# Fitting a minibinder to a CapA domain

An arginine stands in a loop of an otherwise largely nonpolar site, offering both a positive charge and a long stem to lean on. It belongs to our target, the capsule synthesis protein CapA domain-containing protein from Bacillus toyonensis.

Target sequence: MLCLFLRYKWDSRSPSKPYLINQINTLQIKKEIQQAKQIADVVVLSLHFGTEYERLPNAEQVQLAKDFANQGADIIIGTHPHVLQPMTFIEREDGQRSLVIYSLGNFLSAQDKLYTKIGGIARIQVVKSTHHHKSRISLQHPTFLPTYTTYHNWRDFRVIPLQPLANRNMQYKEIQNI

Starting 65-residue minibinder: MSRVEKTFTDDDDEELTVTIEQDGNLSTIIIKDSDGYIIKFVFDEDGDLIYMLFVDSNGRILFER

A model of the two together, with the target as the first chain:
């Protein structure tokens, strides 16, 4: 199974002719996604987009994710807001679906506000099946592990998983020693 | 049902509370920040994410899947 990763930085803050410039960039990006899908089984986009510290995706993030999913992007991963935003499926016009994570928040980075220390690790099973000489990609069993990043004086970074592990919770003694 | 809770505090006395619950075959993680925003995740017994909720400080649902 071949995966291709494409990375784009989206800038919606251009003050002059922003609509025309964004439309041209969108067309070029869609072409590149479609070309990547011709070569690869799975196309993953990394998009630096959205508004810092907003807890929800804005309308532009939502529309871009829909547009790029319809061009063949299978997985879309957002960065830039520095806070966790939702993970959801996008139903494509072709009847398939893409996974979007509008923002993974922060991971092993120094942020001073508590809510910006929440990030996560996303997991999805990618299944390639072949029927009648045609291949199809299926995304199955989505899960998410929220994390909390701690540090002191820009050192001693730790990522604390926030998972429901009754049998794997730190023992009371271990918590007291930290 | 079991429940574990941890509160993180910064130098400005702002708090972030993480609650982890196990109720039957379902596991729940709740993250509440000092602005009153709440994020809730629910997982099945296989560890798959089956429910996600984002709520503002007034209890308004911002996102639900």

All structures and outcomes here come from computation, not from experiment. Each candidate makes substitutions in the best binder so far, called the reference.

## I to F at position 20, F to Y at 43

Both original residues touch target P164, and F43 also meets target F144. Is there room for larger side chains?

Result: The pair is predicted to strengthen binding and becomes the reference. F20 spreads over target L162, Q163, L165 and I175, while Y43 hydrogen-bonds to the target's F144 backbone. Either could explain the gain.

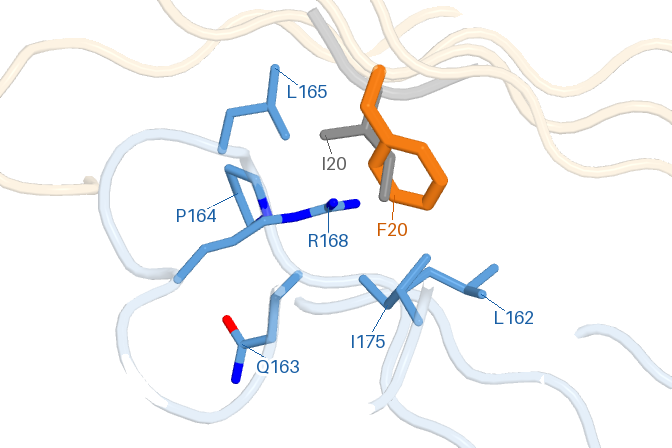
I to F at 20 beside target L162, Q163, L165 and I175, with the old side chain gray, the new orange and target residues blue. In every panel, a dashed line is a polar contact in that particular model; the description keeps to bonds found in a majority of the models.

## D to E at position 10, F to Y at 54

Binder D10 rests on target L114, and F54 on target Q85 and P86. What do two conservative substitutions do?

Result: The modelled interaction gets weaker. E10 gains a salt bridge to target K117 and Y54 keeps the old neighbors, so the contacts leave the loss unexplained.

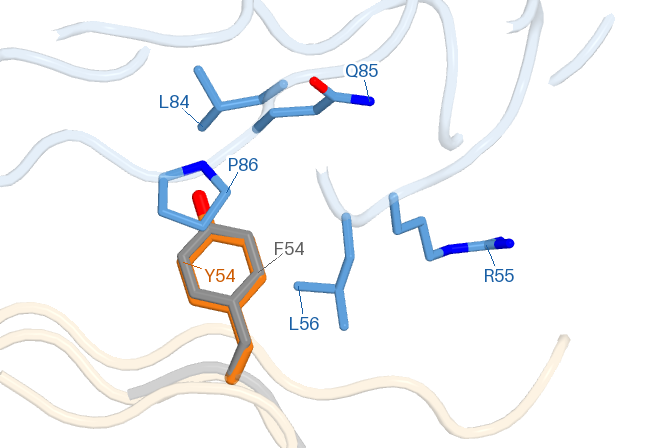
F to Y at 54 near target Q85 and P86.

## F to Y at position 8, D to Y at 10, E to K at 21, F to L at 54

Binder F8 touches target Y148 and I178, D10 and F54 sit as before, and E21 grazes target L165. How do the four substitutions fare?

Result: They are strongly disfavored by the calculation. No reliable pose emerges, so the cause cannot be located.

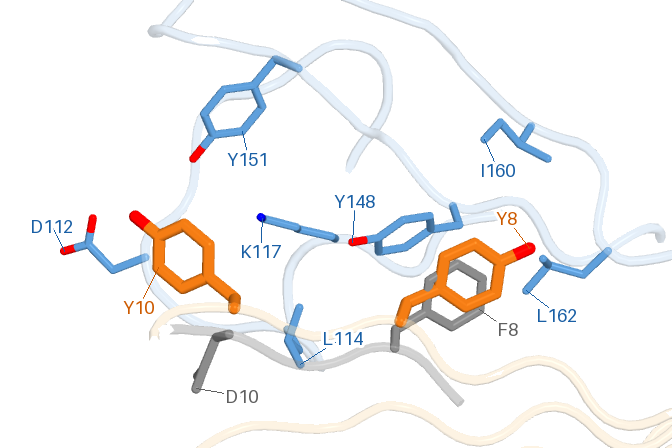
F to Y at 8 and D to Y at 10 near target L114 and Y148.

## I to T at position 29, L to S at 62

Binder I29 lies against target P146 and P164, and L62 against target L56. Do small polar residues suit these spots?

Result: The pair is expected to hurt. S62 still reaches target L56, but T29 only brushes target L162 and P164. These nonpolar patches probably prefer hydrocarbon to hydroxyls.

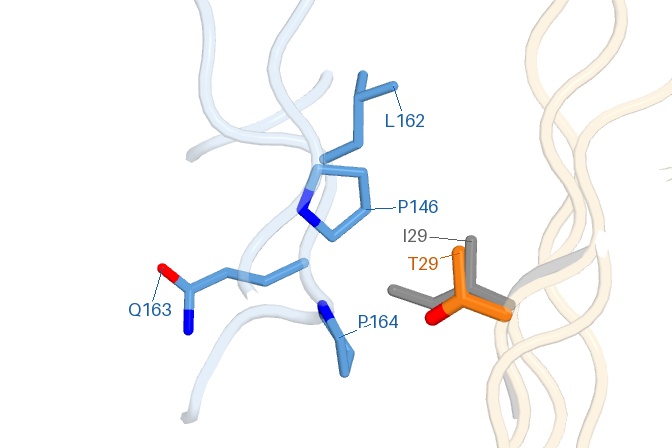
I to T at 29 near target P146, L162 and P164.

## E to T at position 21, F to Y at 63

Binder E21 is marginal, while F63 covers target P86 and T88. What happens when each takes a hydroxyl?

Result: Predicted binding weakens sharply, with no dependable pose. The tyrosine may fit poorly, but position 21 changes too.

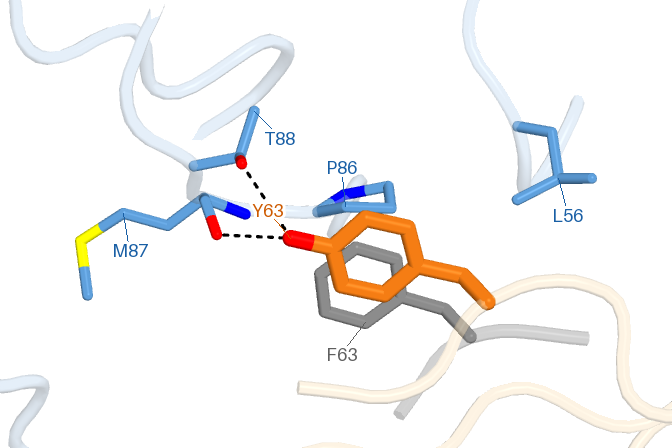
F to Y at 63 near target P86 and T88.

## S to E at position 2, I to V at 29, L to F at 49, L to V at 62

Binder S2 skims target L165, and L49 touches target T143 and bonds backbone to backbone with target P142. I29 and L62 sit as before. Does redistributing bulk matter?

Result: The calculation favors this candidate, our new reference. F49 trades the backbone bond for packing on target M87, T143 and F144, and E2 settles on target L165. The valines retain target P164 and L56. The ring's broader coverage plausibly contributes.

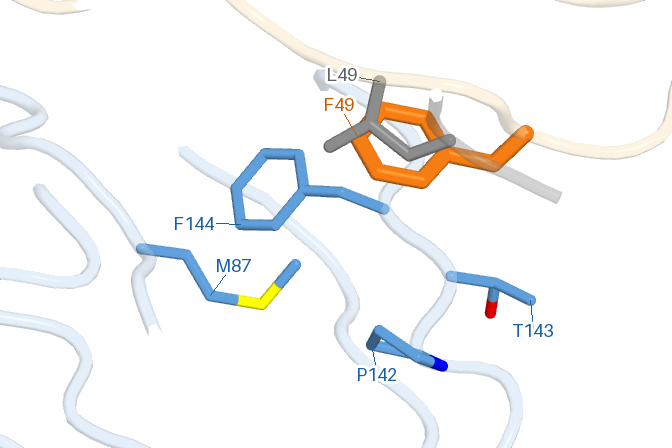
L to F at 49 beside target M87, T143 and F144.

## Y to I at position 37, F to Y at 41

Binder Y37 leans on target R55, and F41 on target L84, F144 and P146. Are these rings interchangeable with similar residues?

Result: The modelled interaction gets much weaker. I37 hardly reaches the arginine, and Y41 loses target L84. A hydroxyl may be unwelcome in that greasy patch, though either substitution could be responsible.

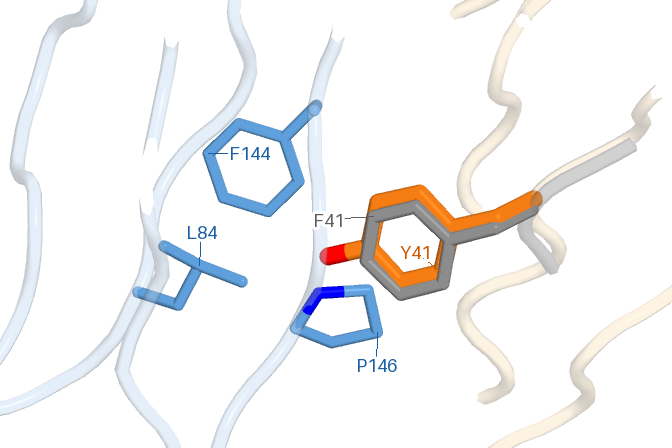
F to Y at 41 near target L84, F144 and P146.

## E to G at position 14, F to L at 54

Binder E14 barely meets target L114, while F54 spans target L56, Q85 and P86. What does trimming both do?

Result: It is predicted to weaken binding. L54 touches target R55 and L56 but leaves Q85 and P86, suggesting that the ring's reach matters. Glycine may also loosen its strand.

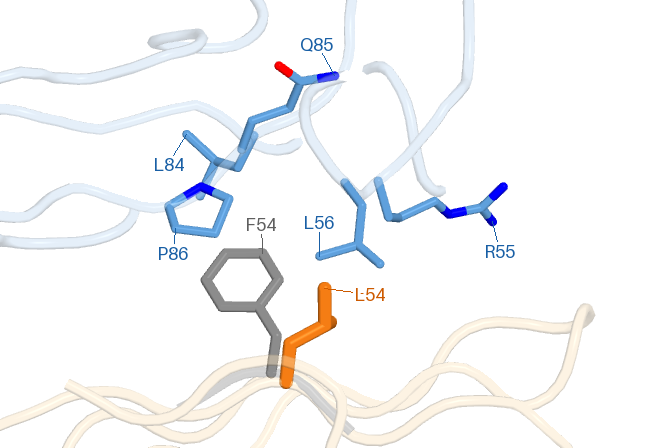
F to L at 54 near target R55, L56, Q85 and P86.

## F to W at position 8, R to N at 65

Binder F8 contacts target Y148, and R65 target T88. How about enlarging one and shortening the other?

Result: The substitutions are expected to help and are carried forward. W8 bridges target L114 and Y148, probably thanks to its wider ring, and N65 hydrogen-bonds to the target's M87 backbone.

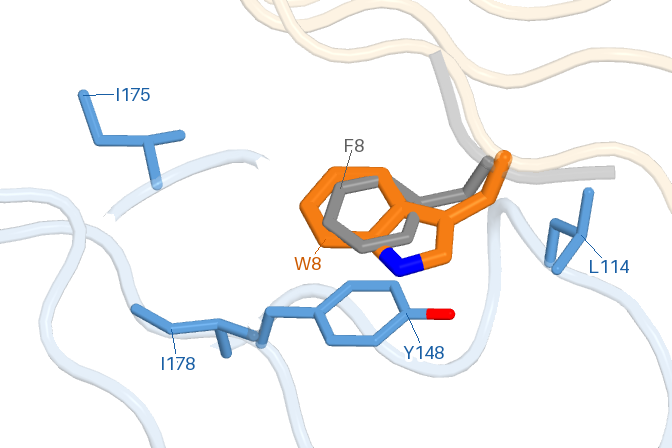
F to W at 8 beside target L114 and Y148.

## E to W at position 15, Y to L at 37

Binder E15 only grazes target L114, and Y37 lies along target R55. What if the aromatic ring changes places?

Result: The modelled interaction gets stronger, making this the reference. W15 stays peripheral, L37 keeps the arginine contact, and binder D35 loses its salt bridge to that arginine. The contacts offer no clear explanation.

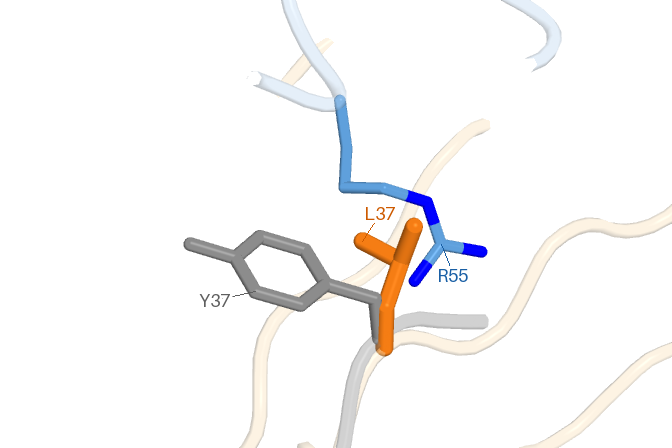
Y to L at 37 beside target R55.

## E to L at position 2, W to A at 8, V to I at 29, Y to L at 43

Binder E2 meets target L165, and W8 covers target L114, Y148 and I178. V29 and Y43 share target P164, with Y43 also bonding to the target's F144 backbone. Can aliphatic residues serve throughout?

Result: Binding is predicted to weaken greatly, and no credible pose remains. Losing two rings and a hydrogen bond is a likely cause.

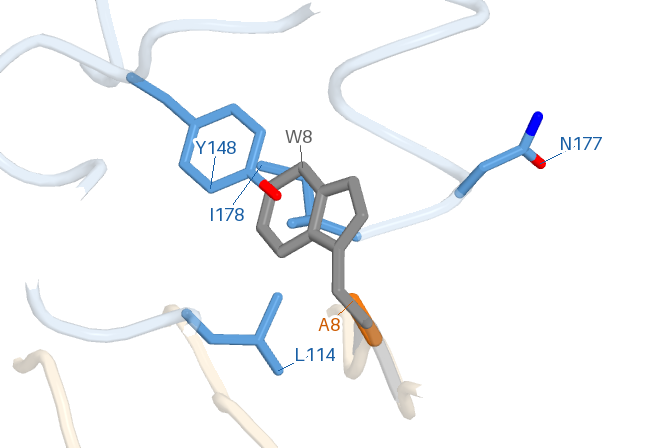
W to A at 8 near target L114, Y148 and I178.

## D to L at position 10, L to A at 37, Y to F at 43, F to V at 49

Binder D10 touches target L114, L37 target R55, Y43 target F144 and P164, and F49 target M87, T143 and F144. How does this nonpolar set perform?

Result: The calculation heavily disfavors it and finds no trustworthy pose. Two side chains shrink and the hydroxyl at 43 disappears, any of which might matter.

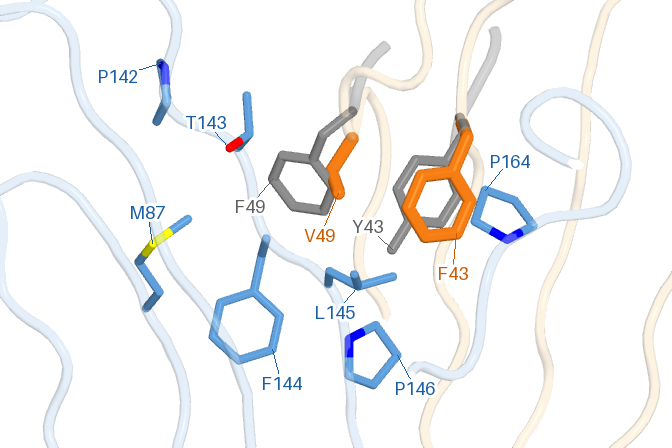
Y to F at 43 and F to V at 49, laid onto the earlier pose near target M87, F144 and P164.

## Q to Y at position 22, D to M at 33, I to D at 39, N to I at 65

Binder Q22 and N65 bond to the target backbone at A166 and M87. D33 forms a salt bridge with target R55, which I39 skims. What comes of reshuffling polarity?

Result: Predicted binding is essentially unchanged, and the reference stays. D39 takes over the salt bridge, Y22 bonds to target L165 and Q171, and M33 and I65 add packing. Gains and losses apparently cancel.

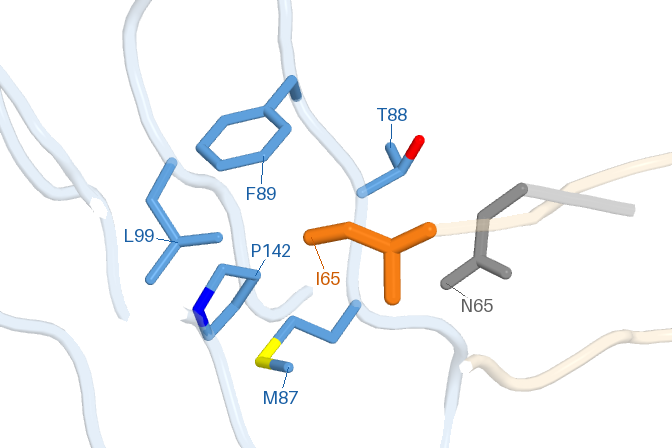
N to I at 65 beside target M87, T88, F89 and P142.

## E to Y at position 2, L to N at 16, E to K at 45, F to Y at 54

Binder L16 nestles among target L114, Y115 and I118. E2 touches target L165, E45 brushes target A166, and F54 spans target L56, Q85 and P86. What do these replacements bring?

Result: They are expected to hurt considerably. K45 and Y54 gain hydrogen bonds to the target backbone, but N16 retains only target L114. A polar amide probably suits that hydrophobic cluster poorly.

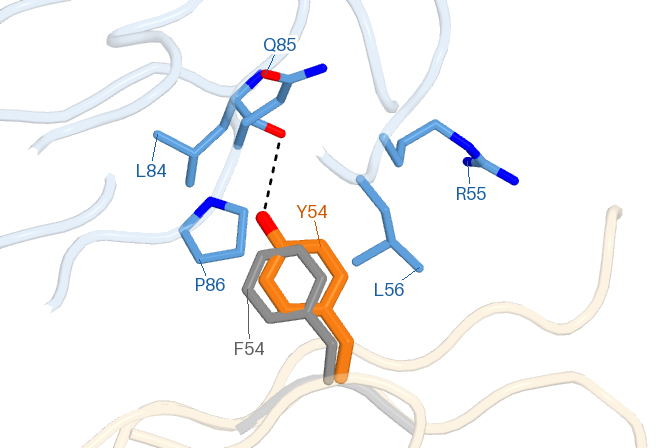
F to Y at 54 near target R55, L56, L84 and P86.

## R to K at position 3, L to F at 16

Binder R3 has no stable target contact, and L16 occupies the cluster just described. Does a ring fit there?

Result: The modelled interaction weakens. F16 gains target Y148 but loses Y115, while K3 stays unengaged. Leucine's shape may simply fit better.

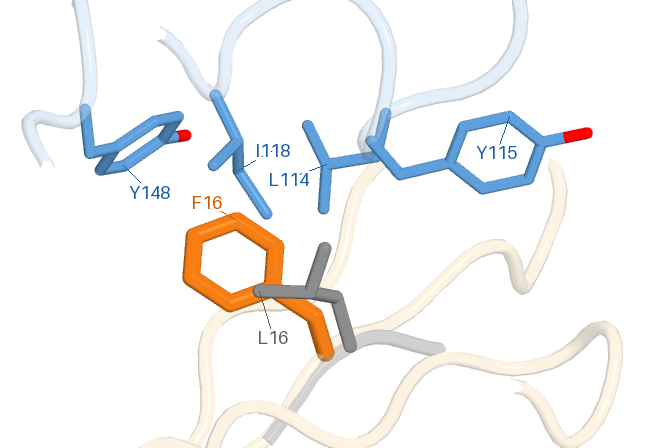
L to F at 16 near target L114, Y115, I118 and Y148.

## L to A at position 16, I to V at 31, L to F at 37, F to R at 54

Binder L16 and I31 share target I118, L37 meets target R55, and F54 lies on target L56, Q85 and P86. What follows from altering all four?

Result: A large loss of binding is predicted, with no convincing pose. Reduced packing could contribute, as could a positive charge near target R55.

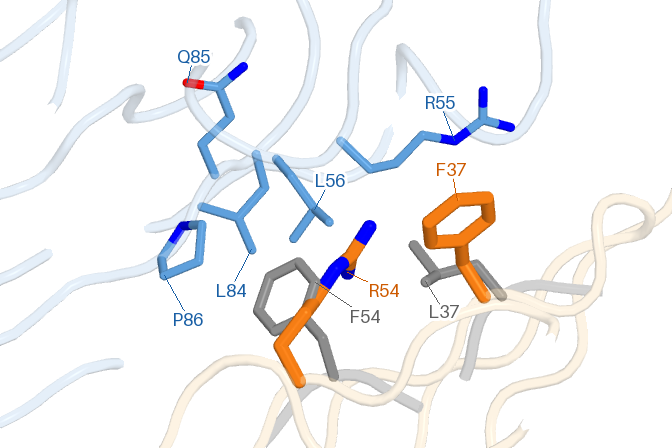
F to R at 54 and L to F at 37 near target R55, L56 and P86.

## F to Q at position 20, D to S at 44, F to H at 49, V to I at 62

Binder F20 covers target L162, Q163, L165, R168 and I175, and F49 target M87, T143 and F144. D44 skims target A166, and V62 touches target L56. Can polar groups replace the phenyl rings?

Result: This candidate is disfavored by the calculation. Q20 bonds to the target's Q163 backbone but covers less surface, and H49 merely grazes target P142. Lost packing likely outweighs the new bond.

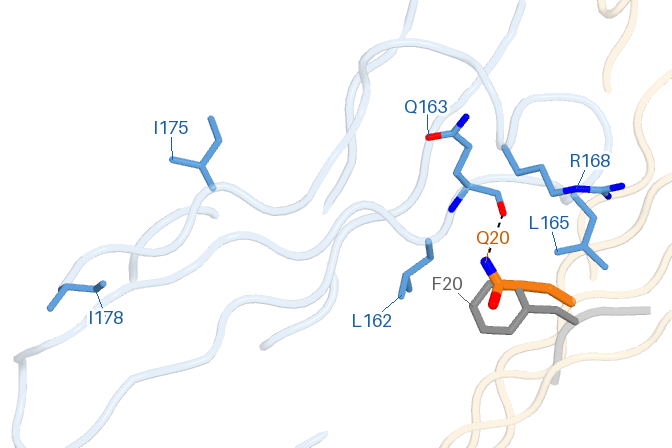
F to Q at 20 near target L162, Q163, L165 and I175.

## What this target wants

The best design is the reference that gained W15 and L37, predicted to bind far more strongly than the start.

Its sequence: MERVEKTWTDDDDEWLTVTFEQDGNLSTVIIKDSDGLIIKFVYDEDGDFIYMLFVDSNGRIVFEN

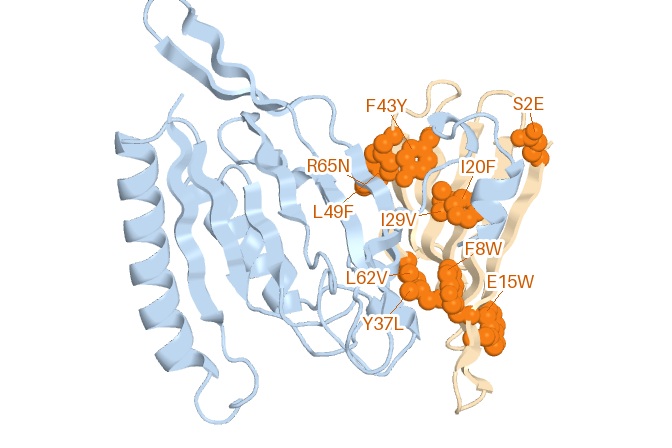
The whole final complex, target pale blue and binder pale orange, with side chains that differ from the start as orange spheres.

Substitutions always came in groups, so individual preferences are inferred. The predictions favor broad aromatics on the binder: W8 against target L114 and Y148, F20 across the target's L162 to I175 region, F41 and F49 around target F144, and F54 and F63 around target P86. Aliphatic residues suit binder positions 16, 29, 31, 37 and 62. Polar groups fit where they have partners: Y43 and N65 at the target backbone, and an aspartate at 33, or possibly 39, beside target R55.

The calculations argue against shrinking the large rings, putting polar residues at 16, 20, 29 or 49, and adding hydroxyls at 41, 54 or 63. Every candidate that replaces F54 is predicted to bind more weakly.